The target is a pyridoxamine 5'-phosphate oxidase N-terminal domain-containing protein: MNKNLRKLIKEYLQEAKMMQLATSLDNMPWICNVWFAADSDLNIYWFSSTTRKHSKDILKNPNVAAAIVLPQSPKDTPRGIQLKGTAKVLDDQKDVDKAIAVYKYRIFPMETIEKFMKDPEFPHKFYKIKPSQIVLFDGVNFPEKWRQELNL

The starting binder is a 126-residue nanobody: DVQLVESGGGLVQAGGSLRLSCAASGFTGITPLWYWGRQAPGKGREWVSGIIPFEGDTAYASSVKGRFTISRDNAKNTLYLQMNNLKPEDTALYYCVKRELPSSGGSSGGNAIEYWGQGTQVTVSS

Predicted structure:
């Protein structure tokens, strides 16, 4: 059960490229879109300027949620992911190298990553979510119960 | 039928300015990155400046920071590079690259695809 569910979640995360990331600070929520990539352990990486609100929120409150909705028509059953977990900025070089390896072929080429990281005005960094729960919505594989939870 | 067409190159004296354009047509996907590169004679390709269209964030190579400005006109689907205070070492073929996510990437989960323009020549004389 968990092995099959984990495999489906990986497939959805490989299919999708954009995620709706929710952050909060002082009991005030914020939501934004980020281009993301996931690793085989279901960790989620994205690349953002340190000057953005979601980047600043994470420094004060690492608790995050996200939604990923894949293309679907009104006639289809739902296809998507919801998750919660903790986020952090990556400063350790081993963590940064891992994020680059996961991210660089999916969204941006390596040279673009380097240039955005080095911009003195709007430096970009990698961020990582370690999910604590992932919810898959998949009515094709789970026609009796579309909503499937994976606790990590 | 996708197409990228650069224009605005030419011959200019050192200290001068040029504005390059990259007009895009036929694209139906999502563009996470649109950027300028250049290739001087006998040299490898060099990344010059890029923009993330969704967020509007920009970045520049250190050799052009403060002299070049990248921008985009959404209505004209055109990328620009304003080049000021040009130097002889800026002489190169300038090309734009539009990095696209496949519109039907569901089964493949595929990586982004790059489309390249043919380039426009910039020659800066002493």
């Amino acid at each position: 059960m968990n092995k099959n569910l984990r495999k489906l979640i990986k497939e959805y995360l490989q299919e999708a490229k954009m995620m709706q990331l929710a952050t909060s600070l002082d009991n005030m929520p914020w939501i934004c879109n980020v281009w993301f990539a996931a690793d085989s352990d279901l960790n989620i990486y994205w690349f953002s300027s340190t000057t953005r609100k979601h980047s600043k929120d994470i420094l004060k409150n690492p608790n995050v949620a996200a939604a990923i909705v894949l293309p679907q028509s009104p006639k289809d059953t739902p296809r998507g992911i919801q998750l919660k977990g903790t986020a952090k900025v990556l400063d350790d070089q081993k963590d940064v190298d891992k994020a680059i390896a996961v991210y660089k072929y999916r969204i941006f080429p390596m040279e673009t990553i380097e240039k955005f990281m080095k911009d003195p005005e709007f430096p970009h960094k990698f961020y990582k979510i370690k999910p604590s729960q992932i919810v898959l919505f998949d009515g094709v594989n789970f026609p009796e119960k579309w909503r499937q939870e994976l606790n990590l | 039928d996708v197409q990228l067409v650069e224009s605005g190159g030419g011959l200019v004296q050192a200290g001068g300015s040029l504005r390059l354009s990259c007009a895009a047509s036929g694209f139906t996907g999502i563009t996470p990155l649109w950027y300028w590169g250049r290739q001087a004679p006998g040299k490898g390709r060099e990344w010059v400046s890029g923009i993330i269209p969704f967020e509007g964030d920009t970045a520049y190579a250190s050799s052009v920071k403060g002299r070049f400005t990248i921008s985009r006109d959404n209505a004209k689907n055109t990328l620009y590079l304003q080049m000021n205070n040009l130097k002889p070492e800026d002489t190169a073929l300038y090309y734009c690259v539009k990095r696209e996510l496949p519109s039907s990437g569901g089964s493949s989960g595929g990586n982004a695809i790059e489309y390249w323009g043919q380039g426009t020549q910039v020659t800066v004389s002493s």

Numbering runs sequentially along each chain, not by an antibody scheme. The site is a hydrophobic surface around target Trp35, Phe108 and Phe116, accompanied by charged Lys17, Arg52 and Asp119. The nanobody meets it with all three CDRs and part of its framework. Every structure and outcome here is a computational prediction, unconfirmed by experiment.

The first trial, F54R/E55R/D57S/A59L in CDR2, greatly reduces predicted binding relative to the start. Originally, binder Phe54 lies against target Asn33, and Ala59 against target Lys115 and Phe116. Target Arg52 takes a backbone hydrogen bond from binder Glu55 and a salt bridge from Asp57. The variant cannot be placed reliably. Removing acids and adding arginines near Arg52 may be repulsive, though no single substitution can be blamed.

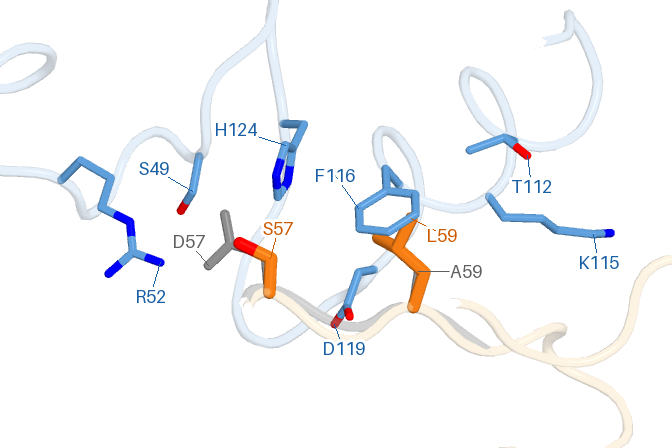
D57S/A59L laid onto the earlier pose near target Arg52, Phe116 and His124, with old side chains gray, new ones orange and target residues blue. These views use one predicted model apiece and draw its polar contacts as dashes; the text counts only contacts that most of the models share.

With R99Y in CDR3, the modelled interaction benefits. Arg99 hydrogen-bonds to the backbone of target Ile107 and lies along Ile107, Phe108 and Pro109; tyrosine keeps only the Pro109 contact. However, binder Pro32 gains target Ile107 and Phe108, and binder Ala112 gains a backbone hydrogen bond with target Tyr105, so the benefit may come from how the surrounding loops settle. This variant becomes the current lead.

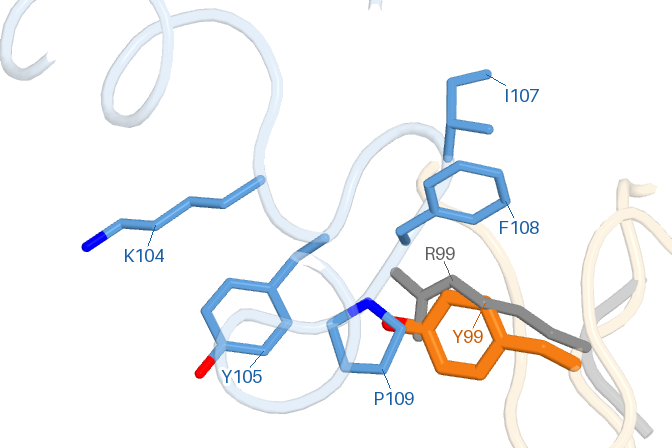
R99Y beside target Ile107, Phe108 and Pro109.

Here is what Y35N in CDR1 does: it lowers predicted affinity. Both side chains only graze target Thr112, but binder Trp47 loses its hydrogen bond to that threonine and its contact with target Phe116. The tyrosine may therefore help position Trp47.

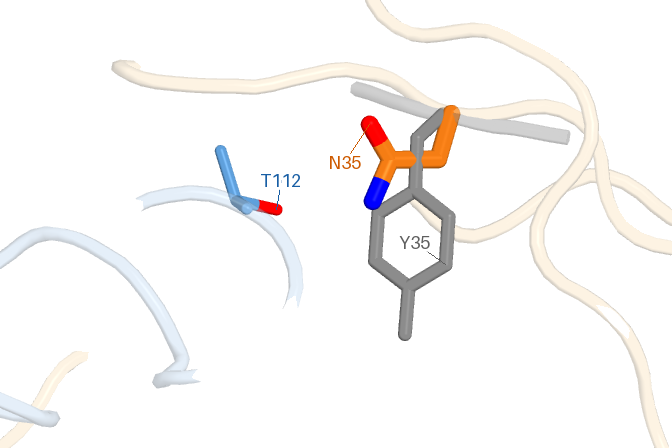
Y35N near target Thr112.

The next substitution is P32V in CDR1, and computed binding is about unchanged. Valine keeps target Phe108 and trades Ile107 for Trp35, apparently an even exchange of hydrophobic partners. Proline stays.

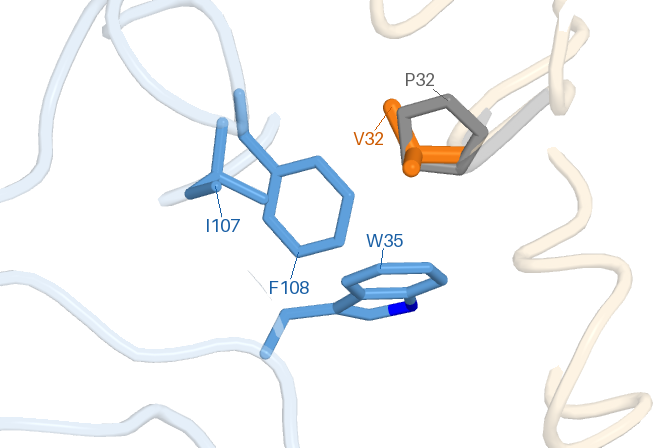
P32V among target Trp35, Ile107 and Phe108.

Relative to the current lead, D57Q/T58W/G110E/A112M sharply reduces predicted binding, leaving no trustworthy complex. Glutamine removes the charge that pairs with target Arg52, and tryptophan adds bulk where binder Thr58 skims target Phe116 and Phe122. Binder Gly110 and Ala112 make backbone hydrogen bonds, the first to target Lys17 and the second to Tyr105 and Arg106, and larger side chains might obstruct that approach.

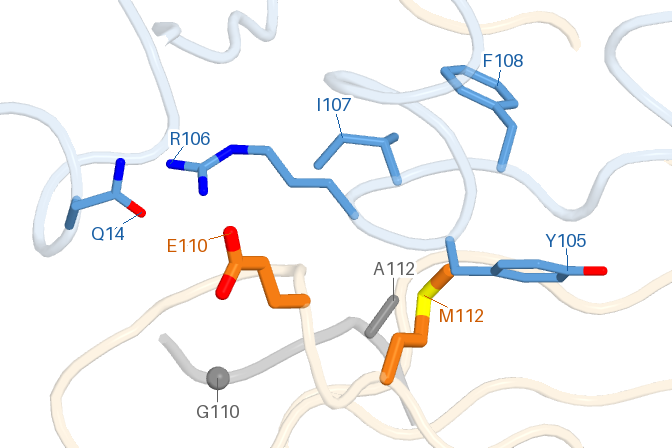
G110E/A112M near target Gln14, Tyr105 and Arg106.

With Y99K, the predicted interaction suffers. Lysine still touches target Pro109, but binder Pro32 loses target Phe108 and binder Ala112 loses its bond to target Tyr105. Both contacts arrived with Tyr99, suggesting that the ring supports this arrangement better than a flexible cation does.

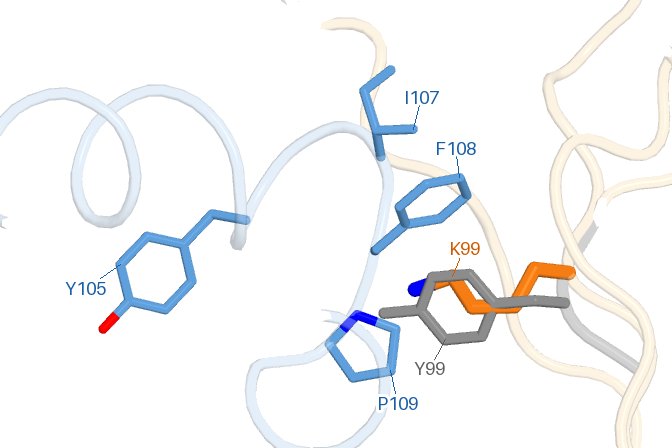
Y99K beside target Tyr105, Phe108 and Pro109.

Y35Q lowers expected affinity drastically. Binder Tyr35 has only a glancing contact with target Thr112, yet the glutamine variant has no dependable placement. Direct contacts do not explain this; since asparagine also loses ground, the ring may have a structural role.

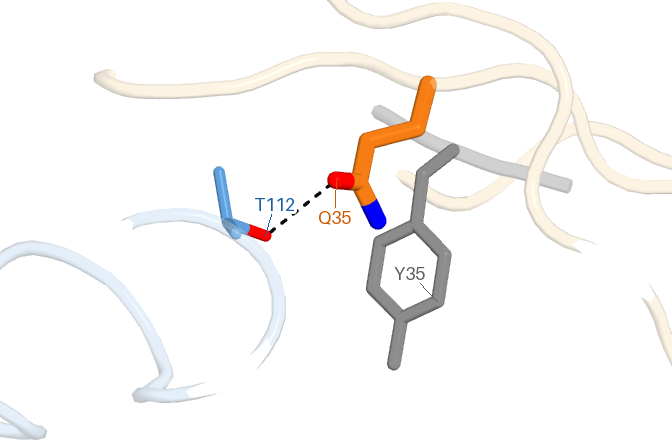
Y35Q near target Thr112.

The next trial makes I52F/T58I/Y99V/N111G, and the outcome is a steep decline in predicted binding. In the current lead, binder Ile52 rests on target Phe108 and Phe116, Tyr99 on target Pro109, and Asn111 on target Tyr105 and Arg106, while Thr58 is peripheral. The variant's position is uncertain, so crowding in CDR2 cannot be separated from lost packing in CDR3.

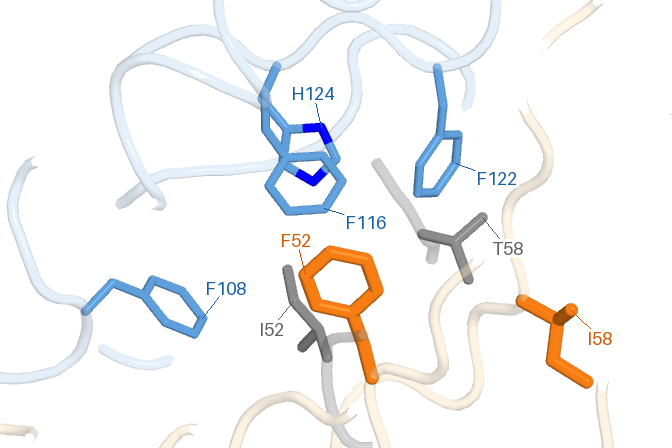
I52F/T58I near target Phe108, Phe116, Phe122 and His124.

What P32Y does to modelled binding is reduce it. Tyrosine retains proline's contacts with target Ile107 and Phe108 and adds Trp35. Meanwhile, binder Ala112 loses its backbone bonds to target Tyr105 and Arg106, and binder Asn111 leaves Tyr105. The large ring probably displaces CDR3, a cost that compact valine avoids.

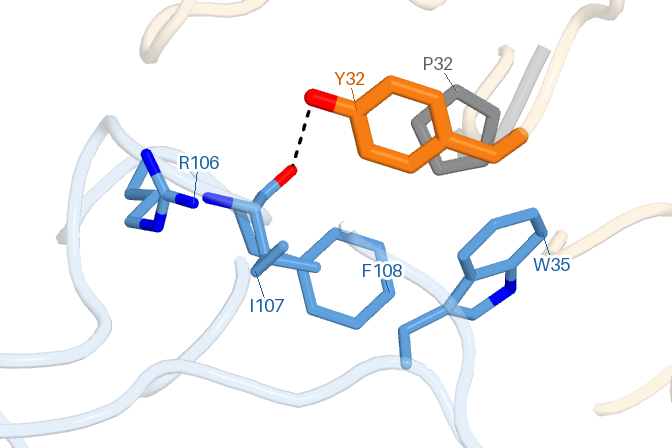
P32Y among target Trp35, Arg106, Ile107 and Phe108.

With T58P, the computed interaction suffers badly. Threonine only brushes target Phe116, Asp119 and Phe122, and the variant yields no reliable contacts to compare. Proline removes a backbone amide hydrogen and restricts the chain, which could distort CDR2 next to binder Asp57.

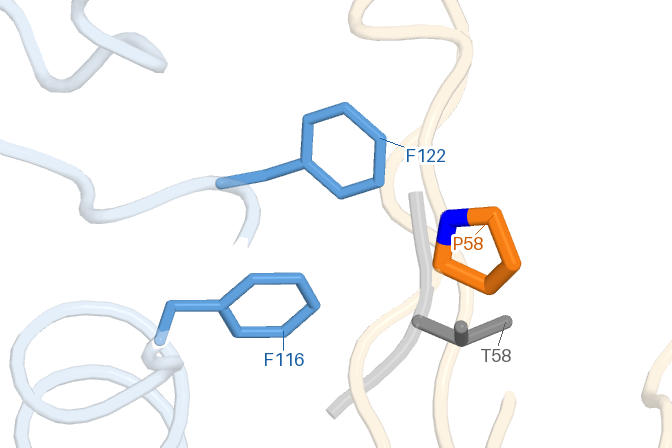
T58P near target Phe116 and Phe122.

I30P/Y35D/D57A/T58S greatly lowers predicted affinity, and no convincing binding mode emerges. It replaces binder Ile30, which sits against target Trp35, and alters the marginal Thr58. It also removes the salt bridge to target Arg52 and the binder's Tyr35 ring, either of which could account for the decline.

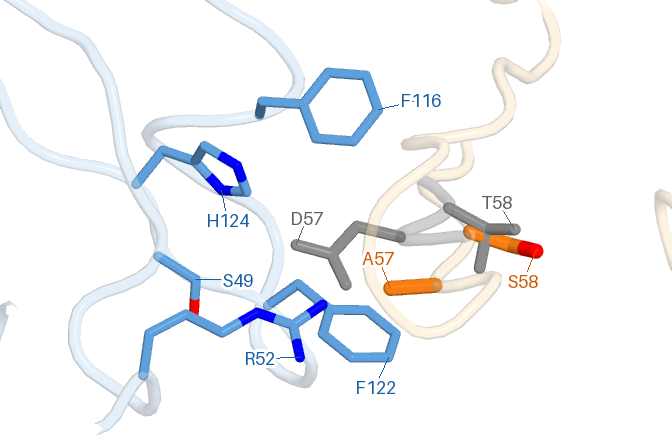
D57A/T58S laid onto the earlier pose near target Arg52, Phe122 and His124.

Next comes E55W/D57Q/Y99I/S104I, with a large decline in computed binding. Binder Glu55 and Asp57 both engage target Arg52 in the current lead, Tyr99 meets target Pro109, and Ser104 just reaches target Pro71. The new contacts are unresolved, but losing the acids near Arg52 is again a plausible contributor.

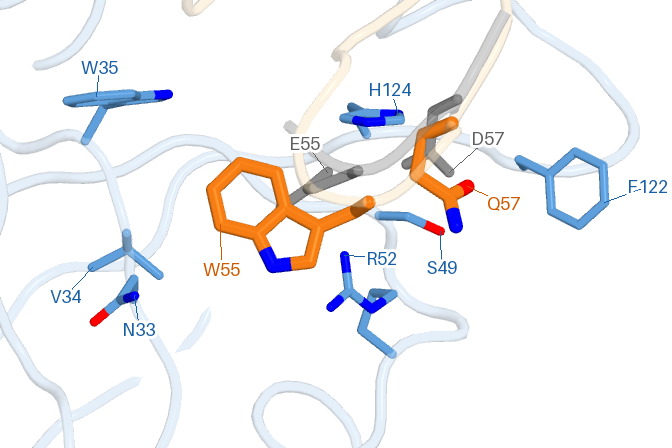
E55W/D57Q near target Asn33, Trp35, Arg52 and His124.

D57V alone reduces predicted binding severely. Aspartate forms the salt bridge with target Arg52 and lies against Phe122 and His124; with valine, the nanobody has no well-defined position. This isolates a position shared by several earlier trials and suggests that a branched hydrocarbon cannot stand in for the carboxylate.

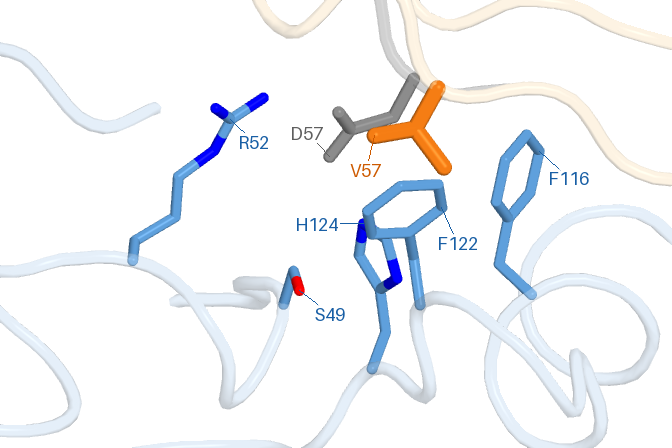
D57V beside target Arg52, Phe122 and His124.

With S104T in CDR3, the modelled interaction is essentially unaffected. Serine's faint touch on target Pro71 gives way to no persistent contact, so it probably contributes little. Serine is retained.

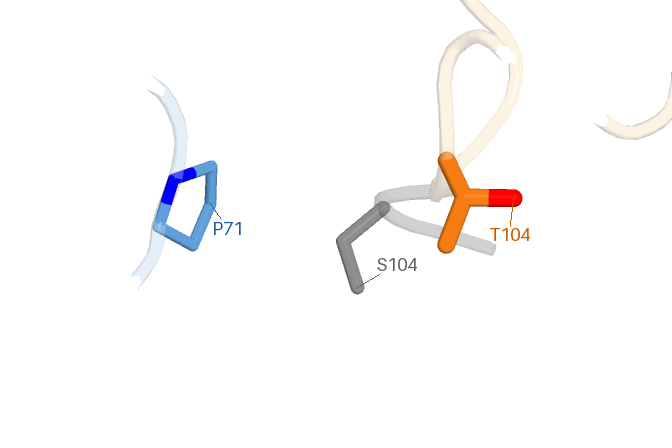
S104T near target Pro71.

Here is what I52M/F54L/G109S/I113L does: it raises predicted affinity. Binder Met52 keeps isoleucine's contacts with target Phe108 and Phe116 and also reaches Phe47 and His124. Binder Leu54 keeps target Asn33 and adds Met18 and Trp35. In CDR3, position 109 merely shifts a light contact from target Gln14 to Arg106, and position 113 has no lasting contact before or after. Flexible aliphatic side chains fitting among the target's rings seem the likeliest explanation, although neither CDR2 substitution is tested alone. All four are carried forward.

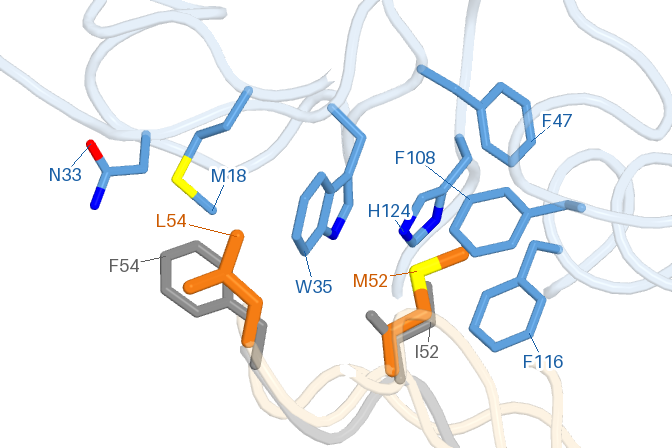
I52M/F54L among target Met18, Trp35, Phe47, Phe108, Phe116 and His124.

The substitution P53I is made in CDR2, and the outcome for predicted binding is an improvement. Neither residue holds a contact with the target, though binder Pro102 now meets target Lys17. The local contacts offer no explanation; replacing proline may let the backbone between binder Met52 and Leu54 relax. Isoleucine is kept.

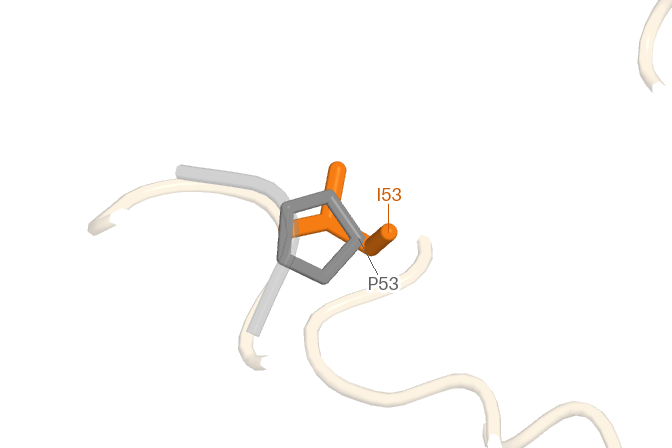
P53I, with no target residue close enough to be drawn.

The best design combines R99Y, I52M/F54L/G109S/I113L and P53I. Its interface is confidently modelled, and it is predicted to bind far better than the start.

Its sequence is: DVQLVESGGGLVQAGGSLRLSCAASGFTGITPLWYWGRQAPGKGREWVSGIMILEGDTAYASSVKGRFTISRDNAKNTLYLQMNNLKPEDTALYYCVKYELPSSGGSSSGNALEYWGQGTQVTVSS

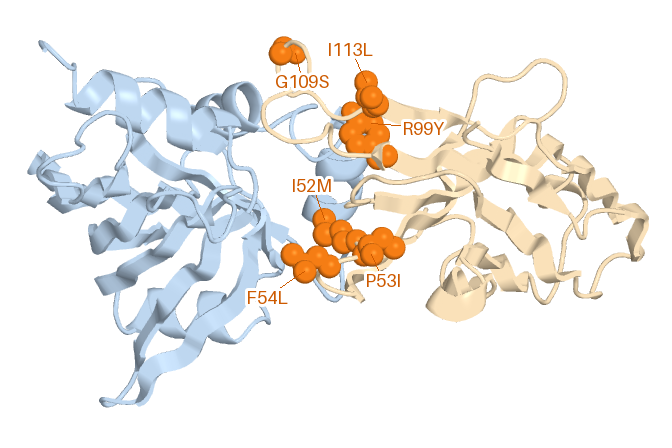
The whole final complex, with the target pale blue, the binder pale orange and side chains that differ from the start as orange spheres.

Against this target, the predictions favor hydrophobic packing held in place by a few polar contacts. Binder Met52 and Leu54, as introduced together, suit the surface around target Trp35, Phe47, Phe108 and Phe116, with isoleucine preferred to proline between them. Binder position 32 does best with a compact residue, proline or valine, and position 99 with tyrosine rather than arginine or lysine. The clearest polar requirement is binder Asp57 opposite target Arg52. The best design also retains framework Trp47 against the target helix, Lys65 paired with target Asp119, and CDR3 backbone bonds to target Lys17 and Tyr105, though none of these is tested in isolation.

The predictions argue against removing the acid at binder position 57, putting proline at 58 or a large ring at 32, and replacing binder Tyr35 with a smaller polar residue. Positions 35, 53 and 58 of the binder make little or no contact with the target, yet each changes predicted binding, so residues that may shape the loops deserve as much care as those at the interface.